# Editing a minibinder against a Mucilaginibacter protein

The target was the viral A-type inclusion protein from Mucilaginibacter, possibly a single domain of it.

Target sequence: MKKLLAAAIVSMLFFSCADPQKQEKELLDQVIAKHDSVMAKNEQVERANIQLDTLLKTGVLANNDSTATKLIKGQEEAMEKMEDWMHKFDAENKGKSHDAIMAYLTDQKKQIEAIDKDFDAVITATNNYKKSLIKK

Starting binder: MEIEEEIEEFLRRVERSFKRKGKRRFLRPLRRFLRVYRRMRRRMERGDLSDPEARRIFYQLLRYMIFDFFFFYKLEKAEKE

Backbone model:
């Protein structure tokens, strides 16, 4: 029984001999693709943030416009999350096993996907607000 | 702590790394970015920029581009090793 179990374990390891570095690279490529998705949106968010802030400070928008204030805060928070994520990302993976690298990249993918959704949300909300200004 | 010194040192390291490794596809955008950065930095130091909104947009875009370049620099360096 011990020898049969050991042979089964070794066979499972042998069946799992997919190239670990290829798996890591493929997952990293997915993380990079999401990073690139957010980067494509970031300039739009930065311009809108500064434009709304300027319109409030110059009095073109009412000082008590809570929608504009909430949008500005949301835009700044999304951009700060992205900057922090890029700064903290560990590209070296020093001392990590294959399993640790895969777990790290899976978590980082979830984080960048959440940031991507935050950017979409602030872009949509900003566009809706701008449309409401035109109808006034 | 001194963000401007860190930015310039980072950009110098990235330029040398891309040139040495033959990563030519990144050199042209990086050199254009460095030229714009240095020109705008000198103008701000002299007080030549008169439009505060344009200066704020430029600074925020510059910071964003540096984080983006640093992200890719770390990736390129890690692949070599």
């Amino acid at each position: 029984m011990k020898k049969l179990l050991a042979a089964a374990i070794v066979s499972m390891l042998f069946f799992s001999c997919a190239d670990p570095q290829k798996q890591e690279k493929e997952l990293l490529d997915q993380v990079i693709a999401k990073h690139d998705s957010v980067m494509a949106k970031n300039e739009q968010v930065e311009r809108a943030n500064i434009q709304l802030d300027t319109l409030l400070k110059t009095g073109v928008l009412a000082n008590n416009d809570s929608t504009a204030t909430k949008l500005i805060k949301g835009q700044e928070e999304a951009m700060e999350k992205m900057e922090d994520w890029m700064h903290k990302f560990d590209a070296e993976n020093k001392g990590k096993s294959h399993d640790a690298i895969m777990a790290y990249l899976t978590d980082q993918k979830k984080q960048i996907e959440a940031i991507d959704k935050d950017f979409d949300a602030v872009i949509t909300a900003t566009n809706n607000y701008k449309k409401s200004l035109i109808k006034k | 702590m001194e963000i401007e010194e860190e930015i310039e040192e980072f950009l110098r390291r990235v330029e040398r790394s891309f040139k040495r490794k033959g990563k030519r596809r990144f050199l042209r955008p990086l050199r254009r970015f460095l030229r714009v950065y240095r020109r705008m930095r000198r103008r701000m130091e002299r007080g030549d920029l008169s439009d505060p909104e344009a200066r704020r947009i430029f600074y925020q875009l510059l910071r964003y581009m540096i984080f983006d370049f640093f992200f890719f620099y770390k990736l390129e360096k890690a692949e070599k090793e």

All structures and changes in binding described here were predicted by computation, not measured.

## Along the binder's third helix

Variant 1 made three edits to the starting binder: I to M at position 57 and F to L at position 67, both in helix 3, and E to Q at position 81, the chain's end. Predicted affinity increased greatly, and this became the parent sequence, the base for further edits.

M57 kept isoleucine's contact with target I50 and also reached E43 and R47. The smaller L67 stayed against target E83 and M86 but left H87, while Q81 removed a negative charge near target E92. Binder Q60 also met target E46. Methionine's reach and reduced repulsion may both have helped, but no edit was isolated.

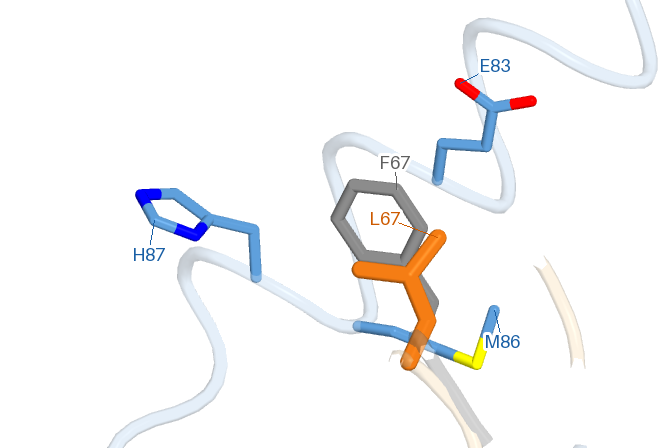
F to L at position 67, with the old side chain in gray, the new one in orange and target E83, M86 and H87 in blue. Only one of the repeated predictions is pictured each time, with dashes for its possible hydrogen bonds; some don't hold up in repeat predictions, and the text doesn't count them.

Variant 2 changed F to Y at position 71, in helix 3, and was predicted to bind far more weakly. F71 had nestled among target I32, H35, W85 and F89, whereas the variant could not be placed reliably. Tyrosine adds only a hydroxyl, so this largely nonpolar pocket probably lacked the room or a hydrogen-bond partner for it.

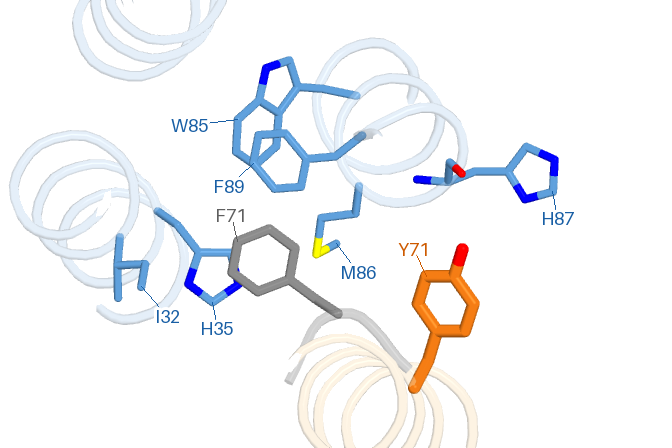
F to Y at position 71, overlaid on the parent's pose, with target I32, H35, W85 and F89.

Variant 3 combined R to Y at position 43, R to V at position 63 and F to Q at position 71. It was a much poorer predicted binder, with no dependable bound structure. In the parent, R43 of helix 2 lay against target R47, and binder R63 formed a salt bridge with target E83. Losing that bridge or putting a polar amide in the aromatic pocket could have contributed.

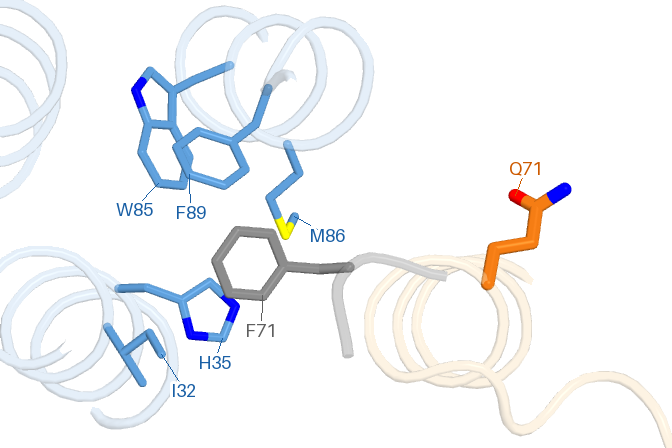
F to Q at position 71, overlaid on the parent's pose, among target I32, H35, W85 and F89.

## Around target I50 and T54, and a binder loop

In variant 4, E to M at position 53, early in helix 3, was computed to be strongly unfavorable. E53 had rested against target I50 and T54 and hydrogen-bonded to T54, which methionine only grazed. Binder R32 and V36 also lost their contacts with target M39 and E43, suggesting that the glutamate helped to seat helix 2 as well.

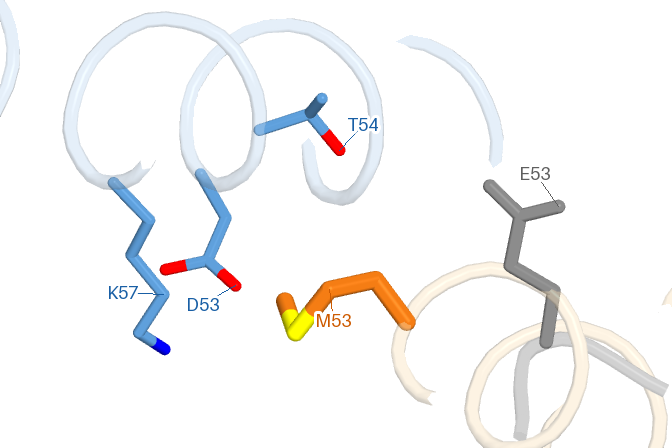
E to M at position 53, with the old binder overlaid on the new pose, near target D53, T54 and K57.

Variant 5 carried R to P at position 43, R to T at position 56 and R to W at position 63. Predicted affinity was lower. P43 lost touch with target R47, and T56 kept target I50 but gave up a salt bridge to D53. W63 met target E83 through a hydrogen bond in place of a salt bridge. The lost charge pairs, or a proline straining helix 2, might explain the decline.

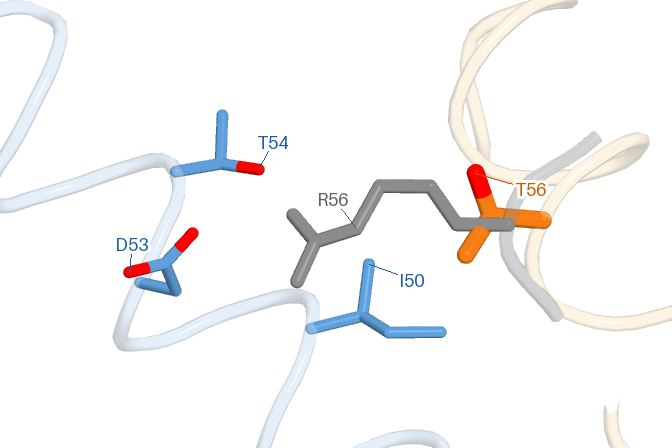
R to T at position 56, beside target I50, D53 and T54.

Variant 6, R to P at position 24, was predicted to bind more tightly and became the parent sequence. Neither residue touched the target steadily from this loop. Elsewhere, binder R32 gained a hydrogen bond to the backbone of target M39, and binder Y64 gained one to target N42 plus contact with M82, while binder M57 left target R47. Proline restricts the backbone, so it may have steadied the turn into helix 2.

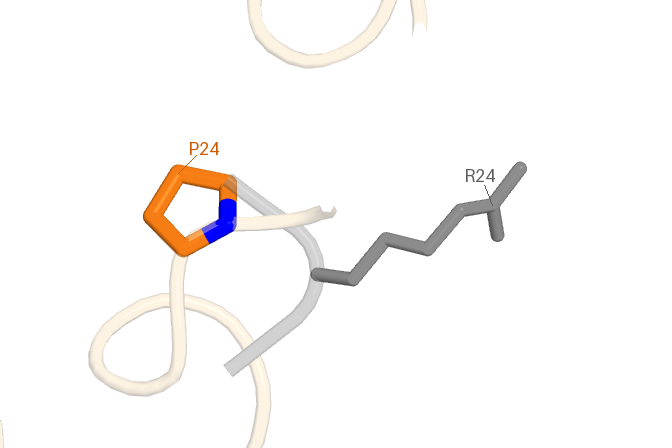
R to P at position 24, with no target residue near enough to draw.

## The middle of the interface and its flanks

Variant 7 brought together S to E at position 17, Q to A at position 60 and Y to R at position 64. Predicted affinity decreased.

Position 17, in helix 1, made no steady target contact either way. A60 lost glutamine's hydrogen bond to target E83. R64 formed a salt bridge with that glutamate but lacked tyrosine's contacts with target M79, M82 and M86. Binder M57 and L61 gained contacts, while R28 and R32 let go of target D36 and M39. The decline could not be assigned to one edit.

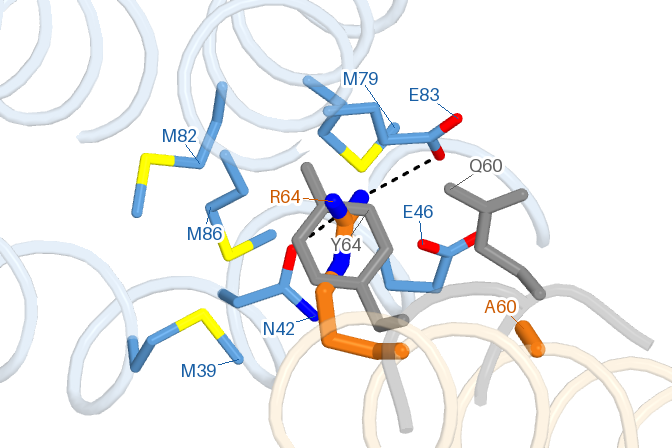
Y to R at position 64 and Q to A at position 60, with target M39, N42, E46 and E83.

The edits in variant 8 were R to K at position 39, R to M at position 63 and F to K at position 71. Predicted affinity was far lower, and the binding arrangement was uncertain. The arginines had formed salt bridges with target E43 and E83, respectively. Methionine cannot make such a bridge, and burying lysine's charge beside target W85 and F89 would probably be costly.

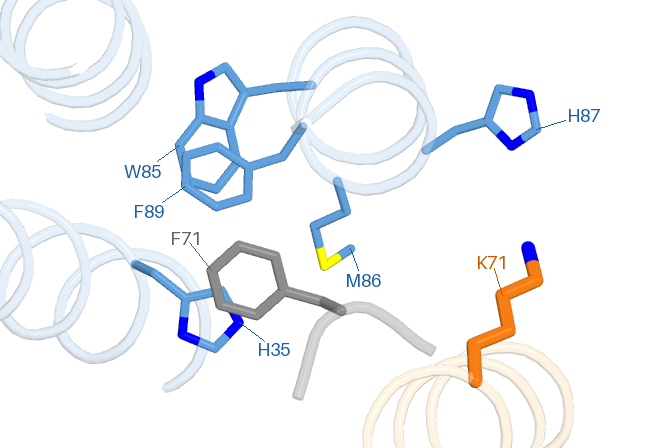
F to K at position 71, overlaid on the parent's pose, near target H35, W85 and F89.

Variant 9 changed Y to R at position 64, L to F at position 67 and D to L at position 68. The set was computed to be highly unfavorable and gave no trustworthy complex. In the parent, Y64 and L67 both touched target E83 and M86, while binder D68 hydrogen-bonded to target H35. Leucine cannot form that bond, which was one possible cause.

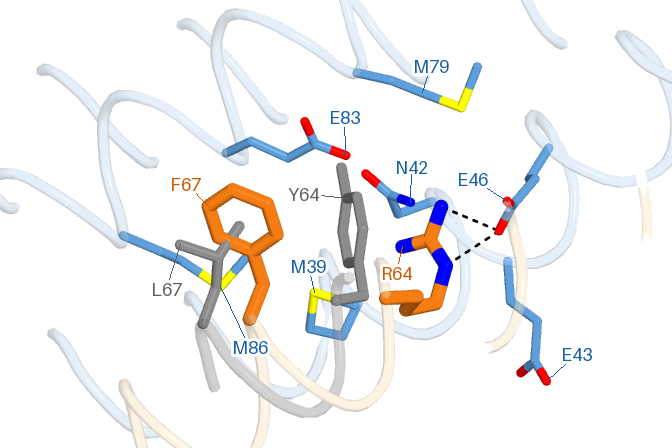
Y to R at position 64 and L to F at position 67, with target M39, N42, E83 and M86.

With R to Q at position 32, E to H at position 53 and L to K at position 75, variant 10 was predicted to bind much more weakly. Its placement was unresolved. R32 and E53 had supplied hydrogen bonds to target M39 and T54, and binder L75 had covered target L28, I32, F89 and A91. That greasy patch seemed ill suited to lysine, though any of the edits could have mattered.

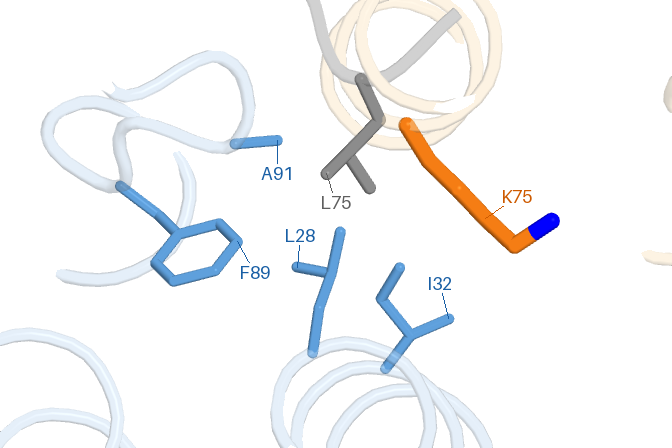
L to K at position 75, facing target L28, I32, F89 and A91.

Variant 11 introduced R to W at position 32, E to W at position 53 and Y to N at position 64. Predicted affinity decreased sharply. W32 lost target M39, and W53 spread across target I50, D53, T54 and K57 without the hydrogen bond to T54. The short N64 retained only a hydrogen bond to target N42. Binder V36 and R39 also parted from target E43, so helix 2 appeared to have loosened.

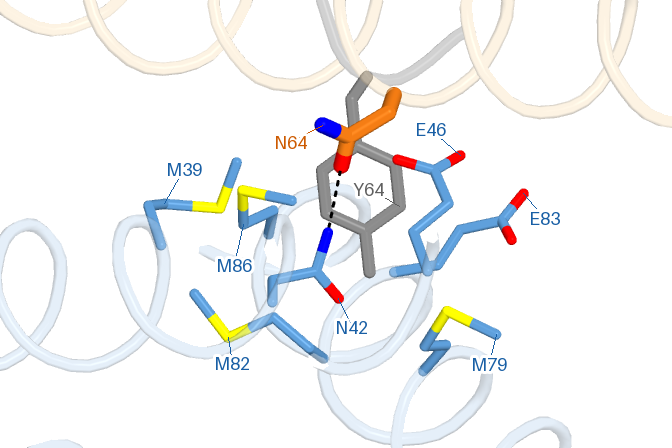
Y to N at position 64, with target M39, N42, M79, M82, E83 and M86.

## The arginines early in helix 3

Variant 12 changed R to Q at position 56. Predicted affinity was about the same, and the parent sequence stayed. Glutamine still touched target I50 but lost both the salt bridge to D53 and the like-charge encounter with K57. Attraction and repulsion from these target neighbors may have roughly cancelled.

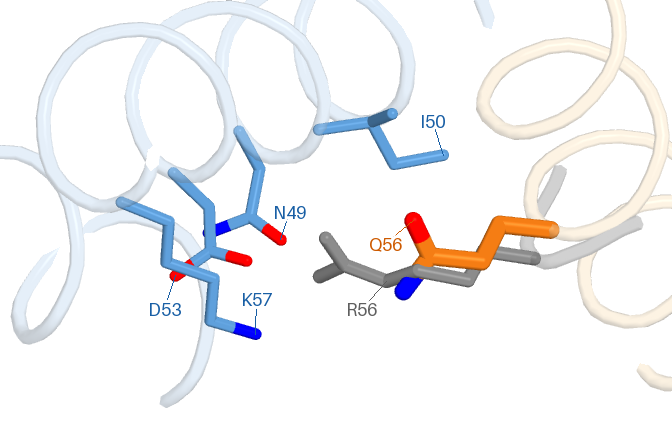
R to Q at position 56, beside target N49, I50, D53 and K57.

In variant 13, R to I at position 55 left predicted affinity essentially unchanged and was not carried forward. Neither side chain engaged the target steadily. The hydrogen bonds from binder R32 and Y64 to target M39 and N42 disappeared, suggesting that they counted for little.

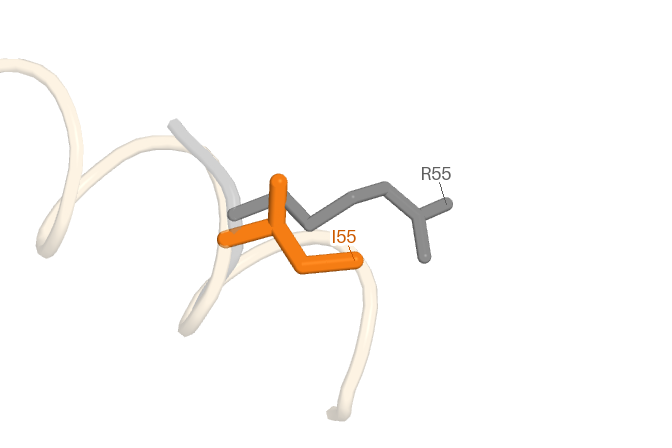
R to I at position 55, with no target residue close enough to show.

## Facing target M39, E83 and W85

Variant 14 combined M to K at position 57, Y to E at position 64 and A to G at position 78. It was a far poorer predicted binder and could not be positioned with confidence. M57 had touched target E43 and I50, and A78 had touched target A91. Glutamate at position 64 would bring a negative charge near target E83, and glycine tends to weaken helices, so several causes were plausible.

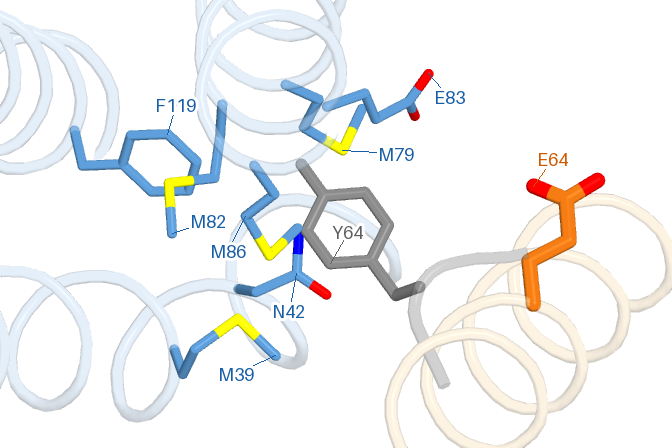
Y to E at position 64, overlaid on the parent's pose, with target M39, M79, M82, E83 and M86.

Variant 15 carried R to S at position 32, L to D at position 67 and F to I at position 71. Predicted affinity was much lower, and no reliable complex emerged. Serine was probably too short to reach target M39 as arginine had. Aspartate would put a like charge where leucine had met target E83, and branched isoleucine could not reproduce a flat ring beside target W85.

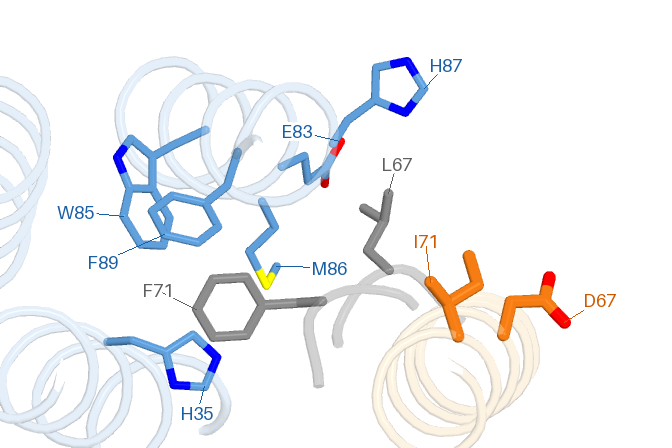
F to I at position 71 and L to D at position 67, overlaid on the parent's pose, with target H35, E83, W85 and F89.

Variant 16 brought together F to K at position 58, Q to A at position 60 and Y to R at position 64. It was a better predicted binder and became the parent sequence.

Position 58 had no steady target contact before or after, and A60 only brushed target E46. R64 lay against target M39, N42, E83 and M86, preserving tyrosine's hydrogen bonds to N42 and the backbone of M79. In a binder loop, the D48 backbone gained a hydrogen bond to target Q51, and L49 settled against target R47 and Q51, although binder R32, L67 and L75 lost some interactions.

Variant 7 had shared the edits at positions 60 and 64, so the opposite outcomes came from adding K58, leaving S17 alone, or both. Direct contacts at those two binder positions did not explain the difference.

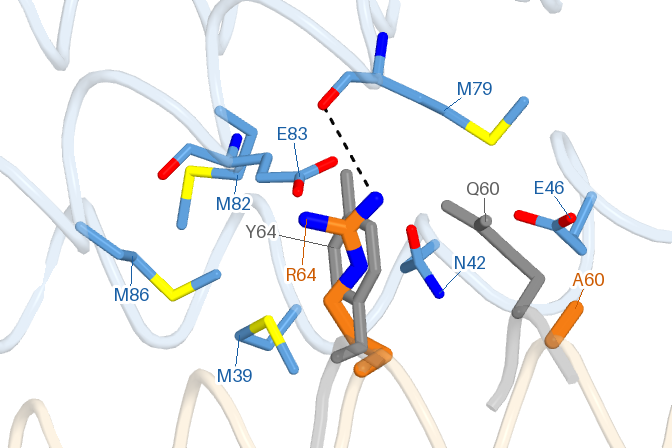
Y to R at position 64 and Q to A at position 60, with target M39, N42, E46, M79, E83 and M86.

Variant 17, F to L at position 71, was predicted to bind far more weakly. The ring had touched target H35, W85, M86 and F89, and with leucine the binder found no convincing placement. Being hydrophobic was apparently not enough: together with the tyrosine result, this pointed to a pocket fitted to a plain aromatic ring.

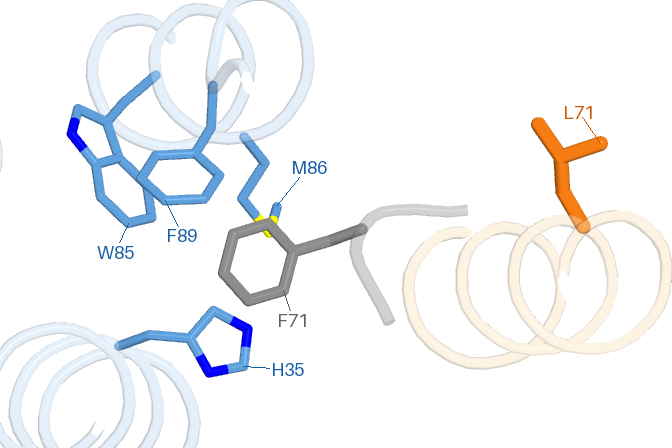
F to L at position 71, overlaid on the parent's pose, among target H35, W85, M86 and F89.

## Charged residues in and around the interface

Variant 18 changed R to E at position 25, D to E at position 68 and E to A at position 79. The combination was computed to be very unfavorable. E25 lost a glancing contact with target I32, and position 79 remained off the interface. E68 still touched target M39 but no longer hydrogen-bonded to H35, perhaps because it was too long. Binder R28, R32 and V36 also lost target D36, M39 and E43, possibly reflecting the charge reversal in their own helix.

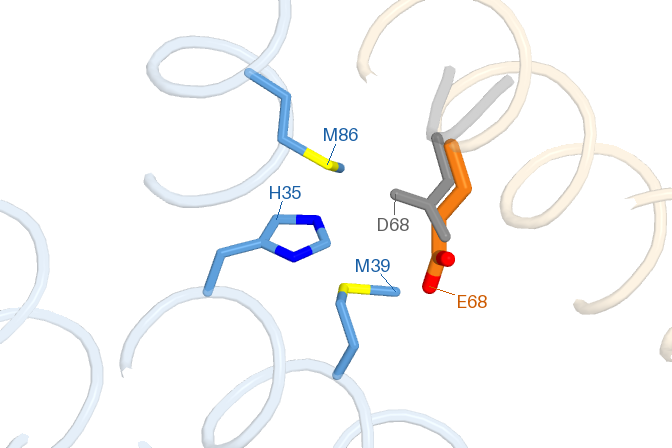
D to E at position 68, beside target H35, M39 and M86.

Variant 19 combined E to L at position 4, E to R at position 9 and R to Q at position 56. Predicted affinity decreased greatly. Neither helix 1 position touched the target steadily, and Q56 kept only target I50. Binder R25 gained contacts with target K25 and D29, while binder R32, V36 and R43 lost packing. Since the edit at position 56 had been neutral in an earlier parent, the helix 1 edits were the likelier cause, perhaps by shifting helix 2.

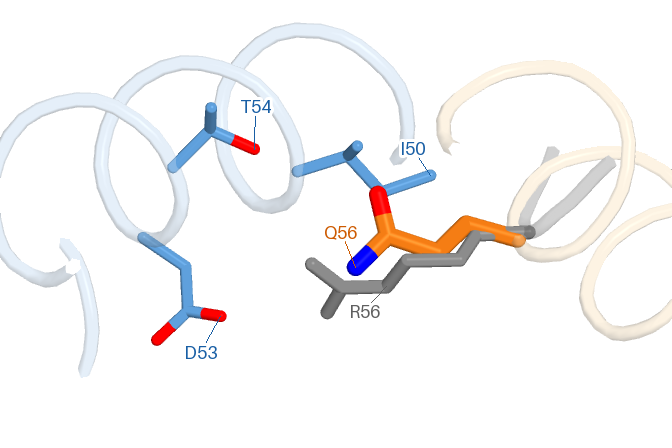
R to Q at position 56, near target I50, D53 and T54.

## What this target wants from a binder

The best design was variant 16, a far better predicted binder than the start: MEIEEEIEEFLRRVERSFKRKGKPRFLRPLRRFLRVYRRMRRRMERGDLSDPEARRMKYALLRRMILDFFFFYKLEKAEKQ

It carried the new residues P24, M57, K58, A60, R64, L67 and Q81, and its interface was modelled with confidence.

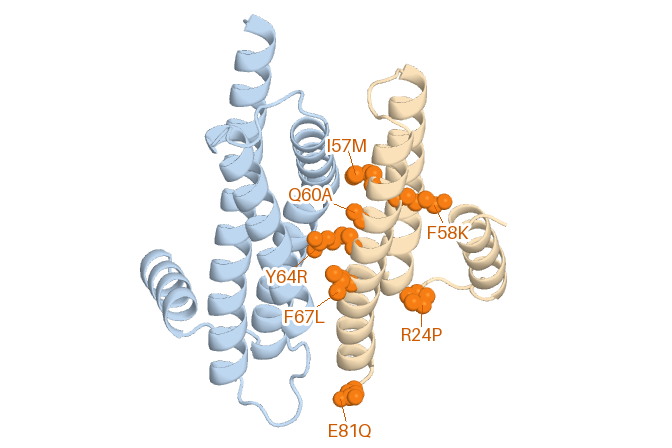
The final complex, with the target in pale blue, the binder in pale orange and side chains that differ from the start as orange spheres.

The predictions favored an interface carried by binder helix 3. The clearest preferences were phenylalanine at position 71, against target H35, W85, M86 and F89, and glutamate at position 53, hydrogen-bonded to target T54. Proline in the loop at position 24 also helped, apparently indirectly.

Combined edits gave more tentative support to a flexible nonpolar residue at position 57, leucines at 67 and 75, a short aspartate at 68 for target H35, and arginine at 63 for target E83. Position 64 accommodated tyrosine or, in one setting, arginine, both long enough to pack while hydrogen-bonding. Positions 55 and 56 each tolerated an uncharged replacement.

The predictions argued against even conservative edits at position 71 and, less firmly, against a charge at 75 or acids near target E83. They also favored keeping binder helix 2 against target D36, M39 and E43, since several poorer predicted binders lost contacts there, even when the edits lay elsewhere.